# Designing a minibinder against a Paenibacillus DUF3221 protein

The target is a DUF3221 domain-containing protein from Paenibacillus.

Target sequence: MKPLLLALLIAMAFTTGCTTSSQKAEPQNKEQNNDSEEFRIDEGRIVEKTMRWENTYLVLLIPNLSKEEVMTKTRNQLVEENKEQDIAYYFVDKKLYNTLDIGQQVRVKAELHQLEPYPPIRSAIKLEVLE

Starting binder sequence: QRYLRIKFKSLKEIFYYFLMAYRQIVRGARASGLGLSDPEVRAELRALYRNMMEEMREFLREQQQ

Co-folded model of the target and the binder:
């Protein structure tokens, strides 16, 4: 089965946040970046760096966690102890992933859309290391 | 722990995971000044598609159990 090019084409159109934009094809519609249209701002400490496929990169954040706790407890202990917190995975790009370390406190601007296994999976638009 | 251990509930969820990963690859490429014509970016997107298809095949295989 070789629908590779078709799936990639459909995926690109679908990920622009709308069903195909069939209105007037204005050059400036691509120029205006609307990444900030709908988003959330989250904060947390990086507890885990992981991948699903060798080319997808995620970090697990737990809000309101001290660096000492991250350095002395396992990921599973931390998640279990903090179930009431807004724990989530965040997709990040490969370059950003390689600059991040477990224990860092970060602020992340993320898309509102999430996948809902537990913990849920969100997509980072922007991530800032605070400490 | 290098491998995310979640259980997808449907093929649609696997596809949405693919789309989120796709946007991250594109976002990273643009931050590095690259476009979608860049050979490495294209190779990464092809690999992502292959991973999605394998995940979907495994999901369907498990449904036969």
């Amino acid at each position: 089965m070789k629908p590779l090019l078709l799936a990639l084409l459909i995926a690109m159109a679908f990920t622009t946040g709308c069903t195909t934009s069939s209105q007037k094809a204005e050059p400036q519609n691509k120029e205006q970046n609307n990444d900030s249209e709908e988003f959330r701002i989250d904060e947390g400490r990086i507890v885990e760096k992981t991948m699903r496929w060798e080319n997808t990169y995620l970090v697990l954040l737990i809000p309101n966690l001290s660096k000492e706790e991250v350095m002395t407890k396992t990921r599973n202990q931390l998640v279990e102890e903090n179930k009431e917190q807004d724990i989530a995975y965040y997709f990040v790009d490969k370059k950003l992933y390689n600059t991040l370390d477990i224990g860092q406190q970060v602020r992340v601007k993320a898309e509102l859309h999430q996948l809902e296994p537990y913990p849920p999976i969100r997509s980072a638009i922007k991530l800032e290391v605070l400490e | 722990q290098r491998y995310l251990r979640i259980k997808f509930k449907s093929l649609k969820e696997i596809f949405y995971y693919f789309l989120m990963a796709y946007r991250q690859i594109v976002r990273g490429a643009r931050a590095s000044g690259l476009g979608l014509s860049d050979p490495e970016v294209r190779a990464e997107l092809r690999a992502l598609y292959r991973n999605m298809m394998e995940e979907m095949r495994e999901f369907l295989r498990e449904q036969q159990q």

Every structure and binding outcome here is a computer prediction, not a measurement.

## Trial 1: R2N

The binder's R2, in its N-terminal loop, forms backbone hydrogen bonds with target strand residues T50 and M51. Would R2N be expected to raise or lower binding?

Raise it, most likely. Asparagine keeps those bonds, adds one to the backbone of target K49 and rests against T50, probably securing the loop along the strand. R2N becomes part of the working design.

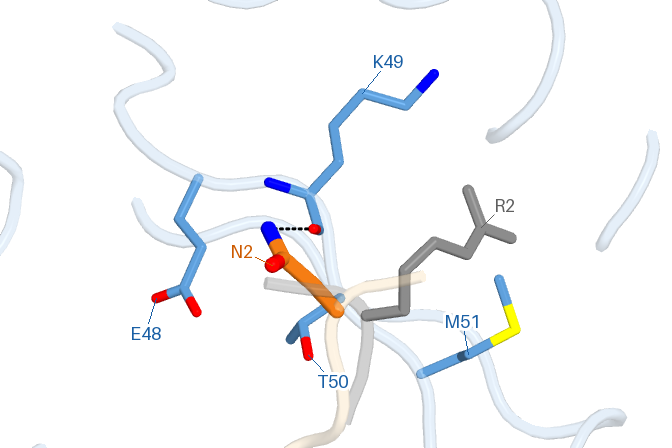
R2N beside target K49, T50 and M51, with the old side chain gray, the new one orange and target residues blue. Dashes in these pictures mark polar contacts in a single prediction; the discussion ignores those that don't recur across predictions.

## Trial 2: N51D

In the binder's second helix, N51 lies against target W53 and hydrogen-bonds to its backbone and to N55. Would N51D be a gain or a loss for predicted binding?

Neither one. The pose shifts and the backbone bond disappears, but aspartate still meets both target residues, suggesting that bond is dispensable. The working design keeps N51.

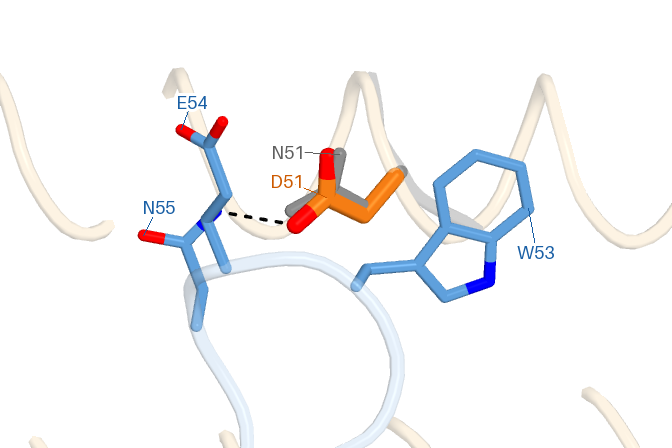
N51D near target W53 and N55, with the old binder laid onto the new pose.

## Trial 3: Y16T

Y16, in the binder's first helix, only grazes target L115. Would you expect Y16T to help this binder engage the target?

Yes, it is predicted to help. Threonine settles against target L115, as does binder E13, while binder I6 reaches target Y89 and I121. Although binder M20 loses some contacts, the smaller side chain may allow a closer fit. Y16T is carried forward.

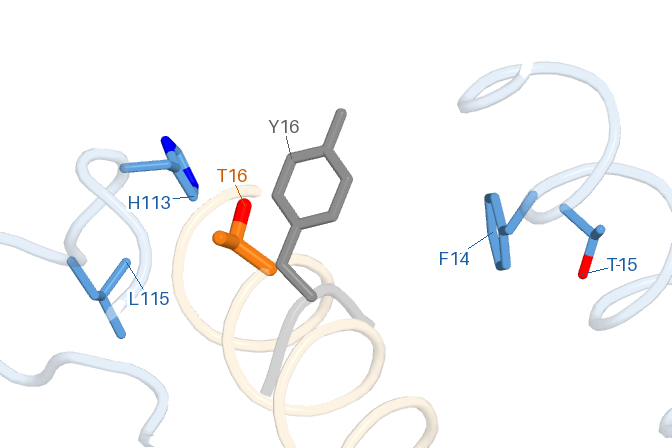
Y16T beside target H113 and L115.

## Trial 4: I6L

The binder's loop residue I6 touches target Y89, P117 and I121, and its backbone bonds to R52. Is I6L tolerated without loss of affinity?

Yes, with predicted affinity about the same. Leucine keeps the backbone bond and target P117 but lets go of Y89 and I121, so those contacts seem to contribute little. I6 stays.

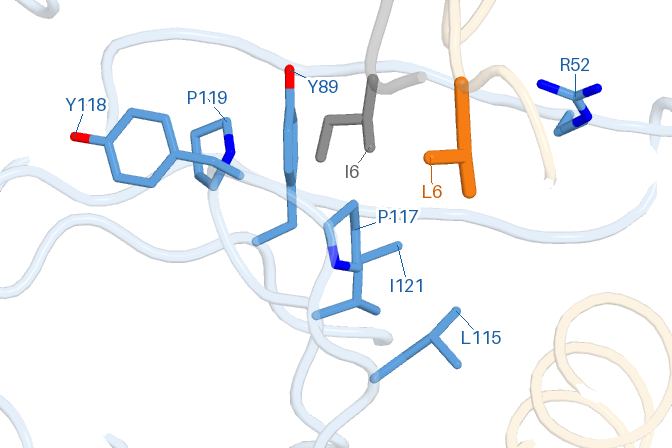
I6L among target R52, Y89, P117 and I121.

## Trial 5: Q24Y and N51M

The binder's Q24, in the first helix, lies against target F91 and V92 and bonds to the backbones of F91 and A124. Binder N51 bonds to target W53 and N55. What's the binding outcome of Q24Y with N51M?

A large predicted reduction. Tyrosine adds contacts with target D93 and S123, while methionine touches W53 without asparagine's hydrogen bonds. The ring's bulk or the lost bonds could be responsible, but the pairing hides which. Neither change is kept.

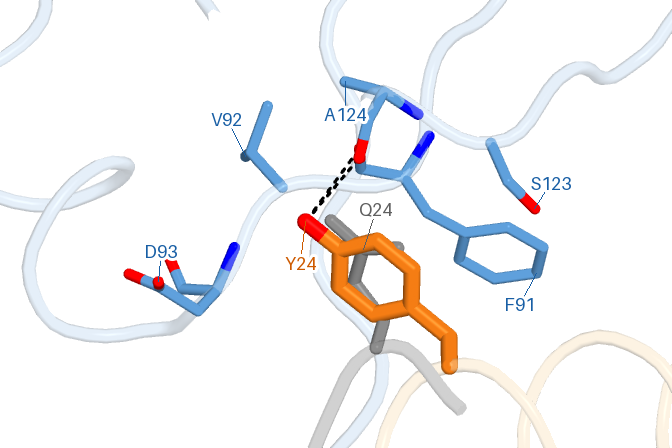
Q24Y beside target F91, D93, S123 and A124.

## Trial 6: Y49H and E55K

On the binder's second helix, Y49 touches target L6, while E55 forms a salt bridge with target R52 and a hydrogen bond with W53. Does Y49H with E55K leave binding intact?

No, it severely impairs modelled binding. The pose shifts, histidine meets target F14, and lysine puts a positive charge beside R52. Repulsion is a plausible cause, though the histidine may contribute. Both changes are dropped.

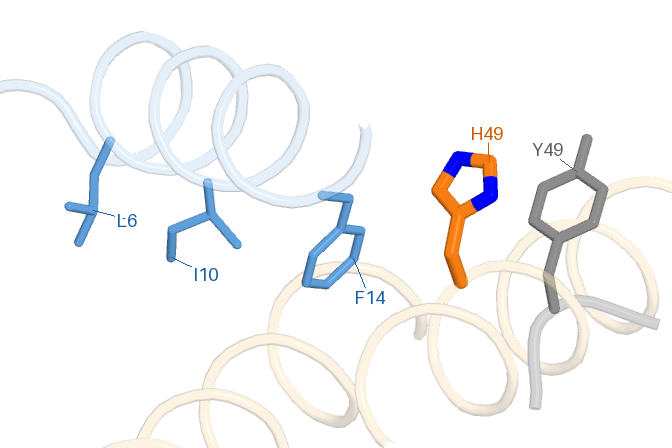
Y49H near target L6, I10 and F14.

## Trial 7: E55D

The binder's E55 engages both R52 and W53 of the target. Would E55D, which shortens the side chain and keeps its charge, be expected to raise or lower binding?

Lower it, most likely. Aspartate preserves the salt bridge but loses target W53, and the binder's N-terminal loop gives up some strand contacts. Reach appears to matter as well as charge, so E55 remains.

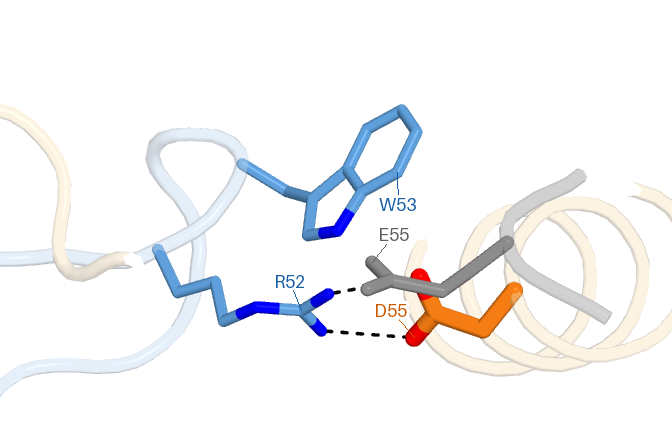
E55D beside target R52 and W53.

## Trial 8: Y22R

Y22, in the binder's first helix, has no lasting contact with the target. Would Y22R be a gain or a loss for binding?

Neither, by prediction. Arginine finds no steady partner either, which probably explains why such different chemistry matters so little. The working design retains Y22.

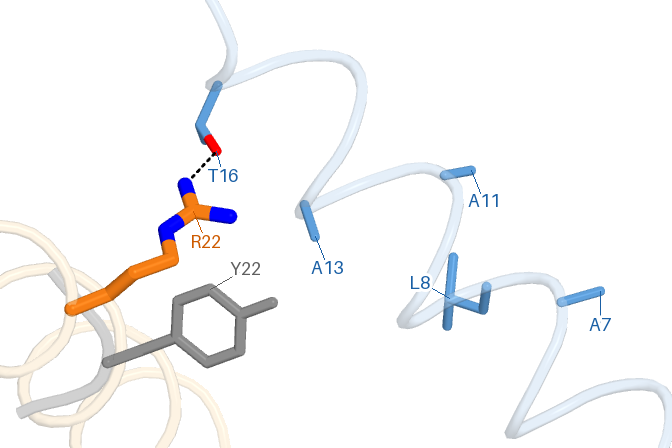
Y22R with target A7, L8 and A11.

## Trial 9: F8L and F18G

The binder's loop residue F8 leans on target R52 and L115, and its first-helix F18 on target W53. Would you expect F8L with F18G to help engagement?

No, the pair is predicted to hinder it. Leucine keeps target R52 but loses L115, and glycine hardly reaches W53. Both remove nonpolar surface, and glycine may also loosen the helix, so either could be at fault. Neither is adopted.

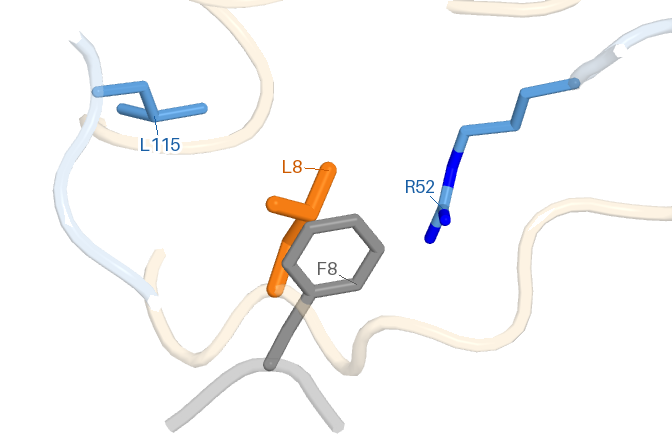
F8L beside target R52 and L115.

## Trial 10: F8D and L48F

Binder F8 touches target R52 and L115, while L48, in the binder's second helix, sits against target W53. Is F8D with L48F tolerated without loss of affinity?

No, much of the predicted affinity is lost. In a shifted pose, aspartate has no stable target contact and phenylalanine meets N55 instead of W53. Losing nonpolar packing at either site could explain the drop. The working design stands.

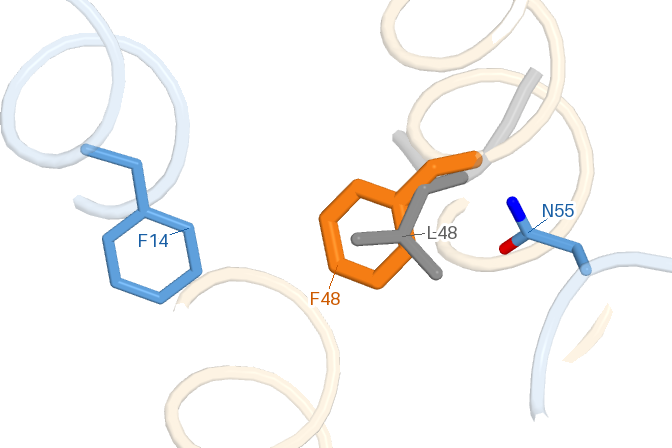
L48F near target F14 and N55, with the old binder overlaid on the new pose.

## Trial 11: L19V and L48A

The binder's first-helix L19 has no regular target partner, whereas its L48 touches target W53. What's the binding outcome of L19V with L48A?

A predicted reduction. Valine stays out of contact, alanine only brushes target W53 and N55, and binder I14 also loses W53. Thinner packing around the tryptophan is a likely cause, although L48A is not tested alone. Both leucines stay.

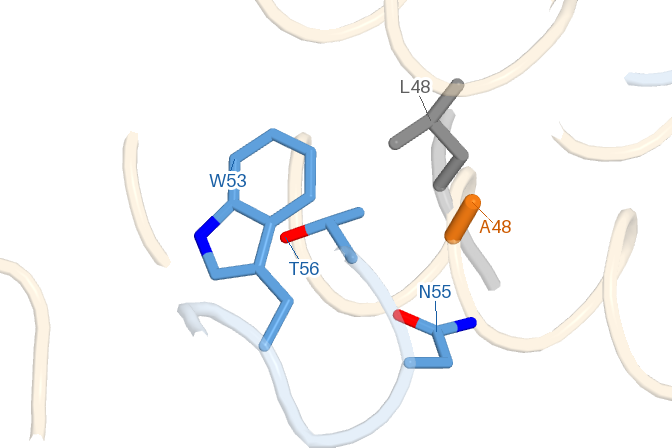
L48A beside target W53, N55 and T56.

## Trial 12: F8Y

F8Y adds a hydroxyl to the binder ring that rests on target R52 and L115. Does it leave binding intact?

No, computed binding falls sharply. Tyrosine merely skims target R52 and W53, the pose moves, and binder N2, L4 and I6 lose contacts along the strand. This spot may accommodate a polar group poorly, which would also fit the aspartate result. F8 is retained.

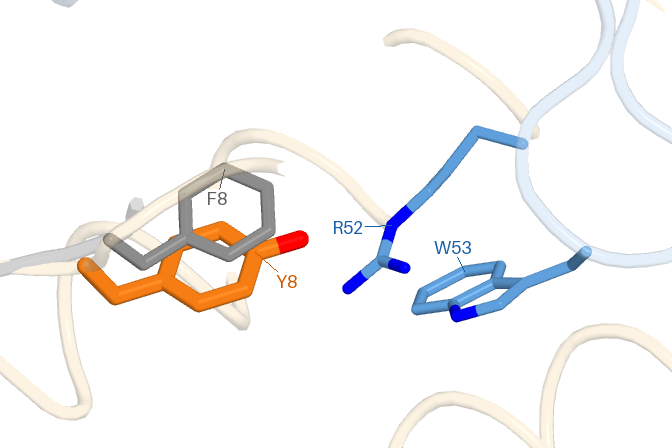
F8Y near target R52 and W53, with the old binder laid onto the new pose.

## Trial 13: E13K

E13, in the binder's first helix, lies against target L115. Would the charge reversal E13K be expected to raise or lower binding?

Lower it, most likely. Lysine still touches target L115, while binder F8 gains target I121 and binder I14 loses target W53. These contacts do not clearly explain the decline. E13 stays.

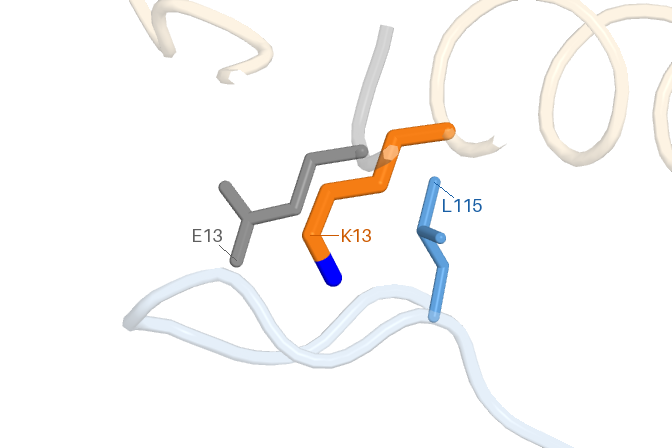
E13K beside target L115.

## Trial 14: L19K and Y49F

Binder L19 makes no consistent target contact, and binder Y49 rests on target L6. Would L19K with Y49F be a gain or a loss for binding?

A predicted loss. Lysine grazes target F14, phenylalanine meets target A11, and binder L4, I6 and E13 each give up some packing. The cause cannot be assigned to either change, and neither is kept.

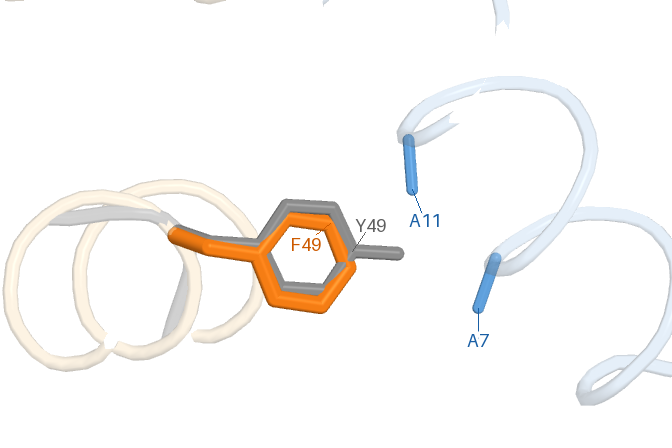
Y49F near target A7 and A11, with the old binder overlaid on the new pose.

## Trial 15: Y22W and L48F

Binder Y22 lacks a steady partner, while binder L48 sits against target W53. Would you expect Y22W with L48F to help engagement?

No, it is predicted to hinder it greatly. Tryptophan finds no lasting contact, and phenylalanine leaves target W53 and only brushes N55. Both pairs containing L48F fare badly, hinting that the ring fits poorly, though neither isolates it. Both changes are discarded.

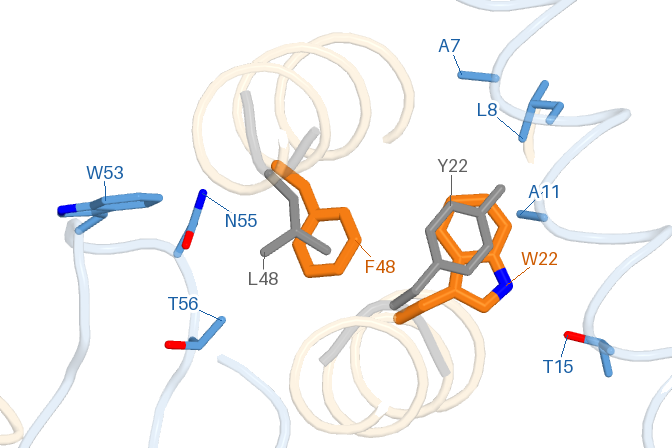
L48F and Y22W with target L8, A11, W53 and N55.

## Trial 16: L4Q

The binder's loop residue L4 nestles among target T50, R52, L58 and Y89, and its backbone bonds to T50, M51 and R52. Is L4Q tolerated without loss of affinity?

No, predicted affinity drops steeply. Glutamine holds none of these contacts, and binder Q1 and N2 lose strand contacts too. Leucine probably acts as a hydrophobic anchor that positions the backbone for hydrogen bonding. L4 remains.

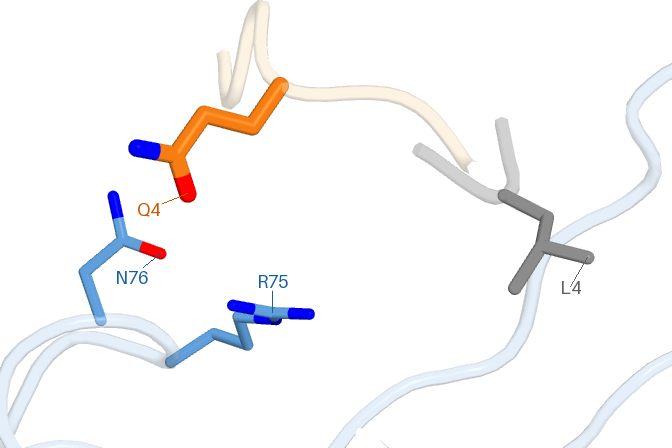
L4Q with target R75 and N76, the old binder laid onto the new pose.

## Trial 17: M20F

M20, in the binder's first helix, fits against target F91, I121 and R122. What's the binding outcome of M20F?

A reduction in modelled binding. Phenylalanine adds target H113, Q114, L115 and S123 but loses R122, and binder F18 comes away from target W53. Despite touching more residues, the rigid ring may fit less well than flexible methionine. M20 is kept.

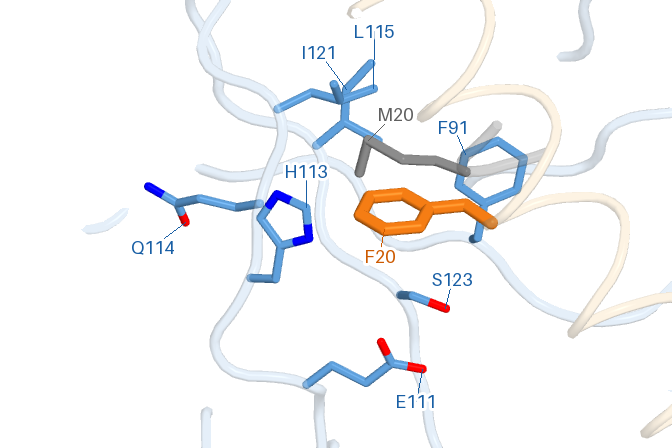
M20F among target F91, H113, L115, I121 and S123.

## Trial 18: Y17F and F18Y

The binder's first-helix Y17 lies among target R52, W53, T56, F91, L115 and I121, hydrogen-bonding to T56. Binder F18 touches target W53. Does Y17F with F18Y leave binding intact?

Yes, and predicted binding improves. In a shifted pose, binder F17 gives up the T56 bond and the W53 contact, while binder Y18 both touches and hydrogen-bonds to W53. The hydroxyl may be better placed there than in the largely nonpolar patch, though neither change can be credited alone. Both enter the working design.

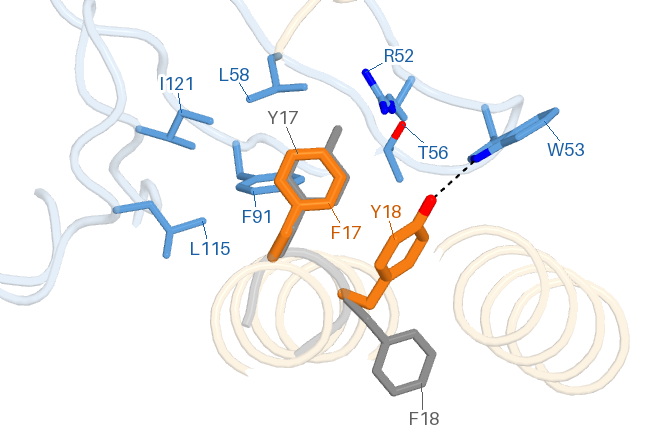
Y17F and F18Y among target R52, W53, T56, F91, L115 and I121.

## Trial 19: M20Q

The binder's M20 now contacts target F91, L115, I121, R122 and S123. Would M20Q be expected to raise or lower binding?

Lower it, most likely, and by a lot. Glutamine keeps target F91 and hydrogen-bonds to S123 but loses the rest. Its polar amide apparently cannot replace methionine's nonpolar packing, so M20 stays.

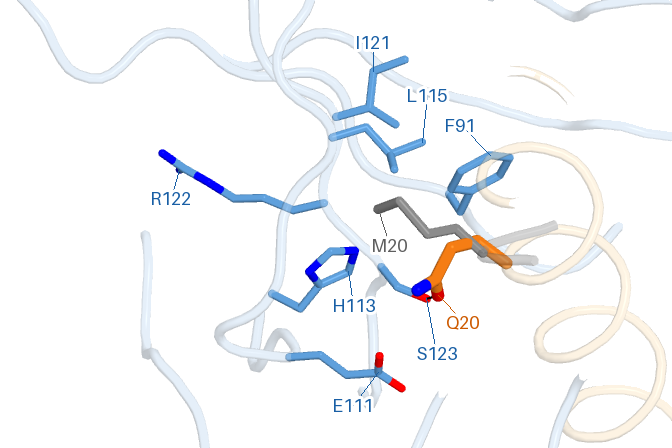
M20Q among target F91, L115, I121, R122 and S123.

## The final design and what the target wants

The best design carries R2N, Y16T, Y17F and F18Y, and is predicted to bind far better than the starting one, with a confidently modelled interface.

Final binder sequence: QNYLRIKFKSLKEIFTFYLMAYRQIVRGARASGLGLSDPEVRAELRALYRNMMEEMREFLREQQQ

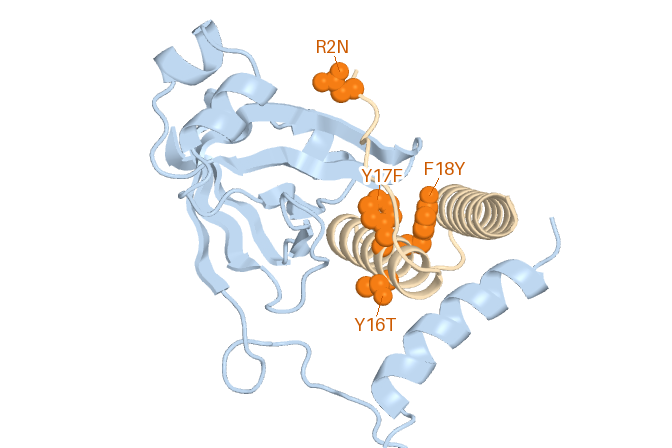
The final complex, with the target pale blue, the binder pale orange and side chains that differ from the start as orange spheres.

Along the target strand from T50 to R52, the predictions favor a binder loop held by backbone hydrogen bonds, with asparagine at position 2 and a hydrophobic leucine at 4. They also prefer phenylalanine to tyrosine at binder position 8, although it has no steady contact in the final pose.

Against target F91, L115 and I121, they favor a small threonine at binder position 16, an aromatic ring at 17 and a flexible, nonpolar methionine at 20. Beside this patch, binder Q24 bonds to the target backbone, and binder R23 and R27, which are never varied, form salt bridges with target E111.

Around target R52, W53 and N55, they favor tyrosine at binder position 18, paired with phenylalanine at 17, and a glutamate at 55 for its charge and reach. Leucine seems the best size tried at binder position 48, though that evidence comes only from paired changes.

The predictions argue against polar replacements at binder positions 4, 8 and 20, a rigid ring at 20, and lysine at 13. Less certainly, they also disfavor bulky rings at 24 and 48 and a positive charge facing target R52.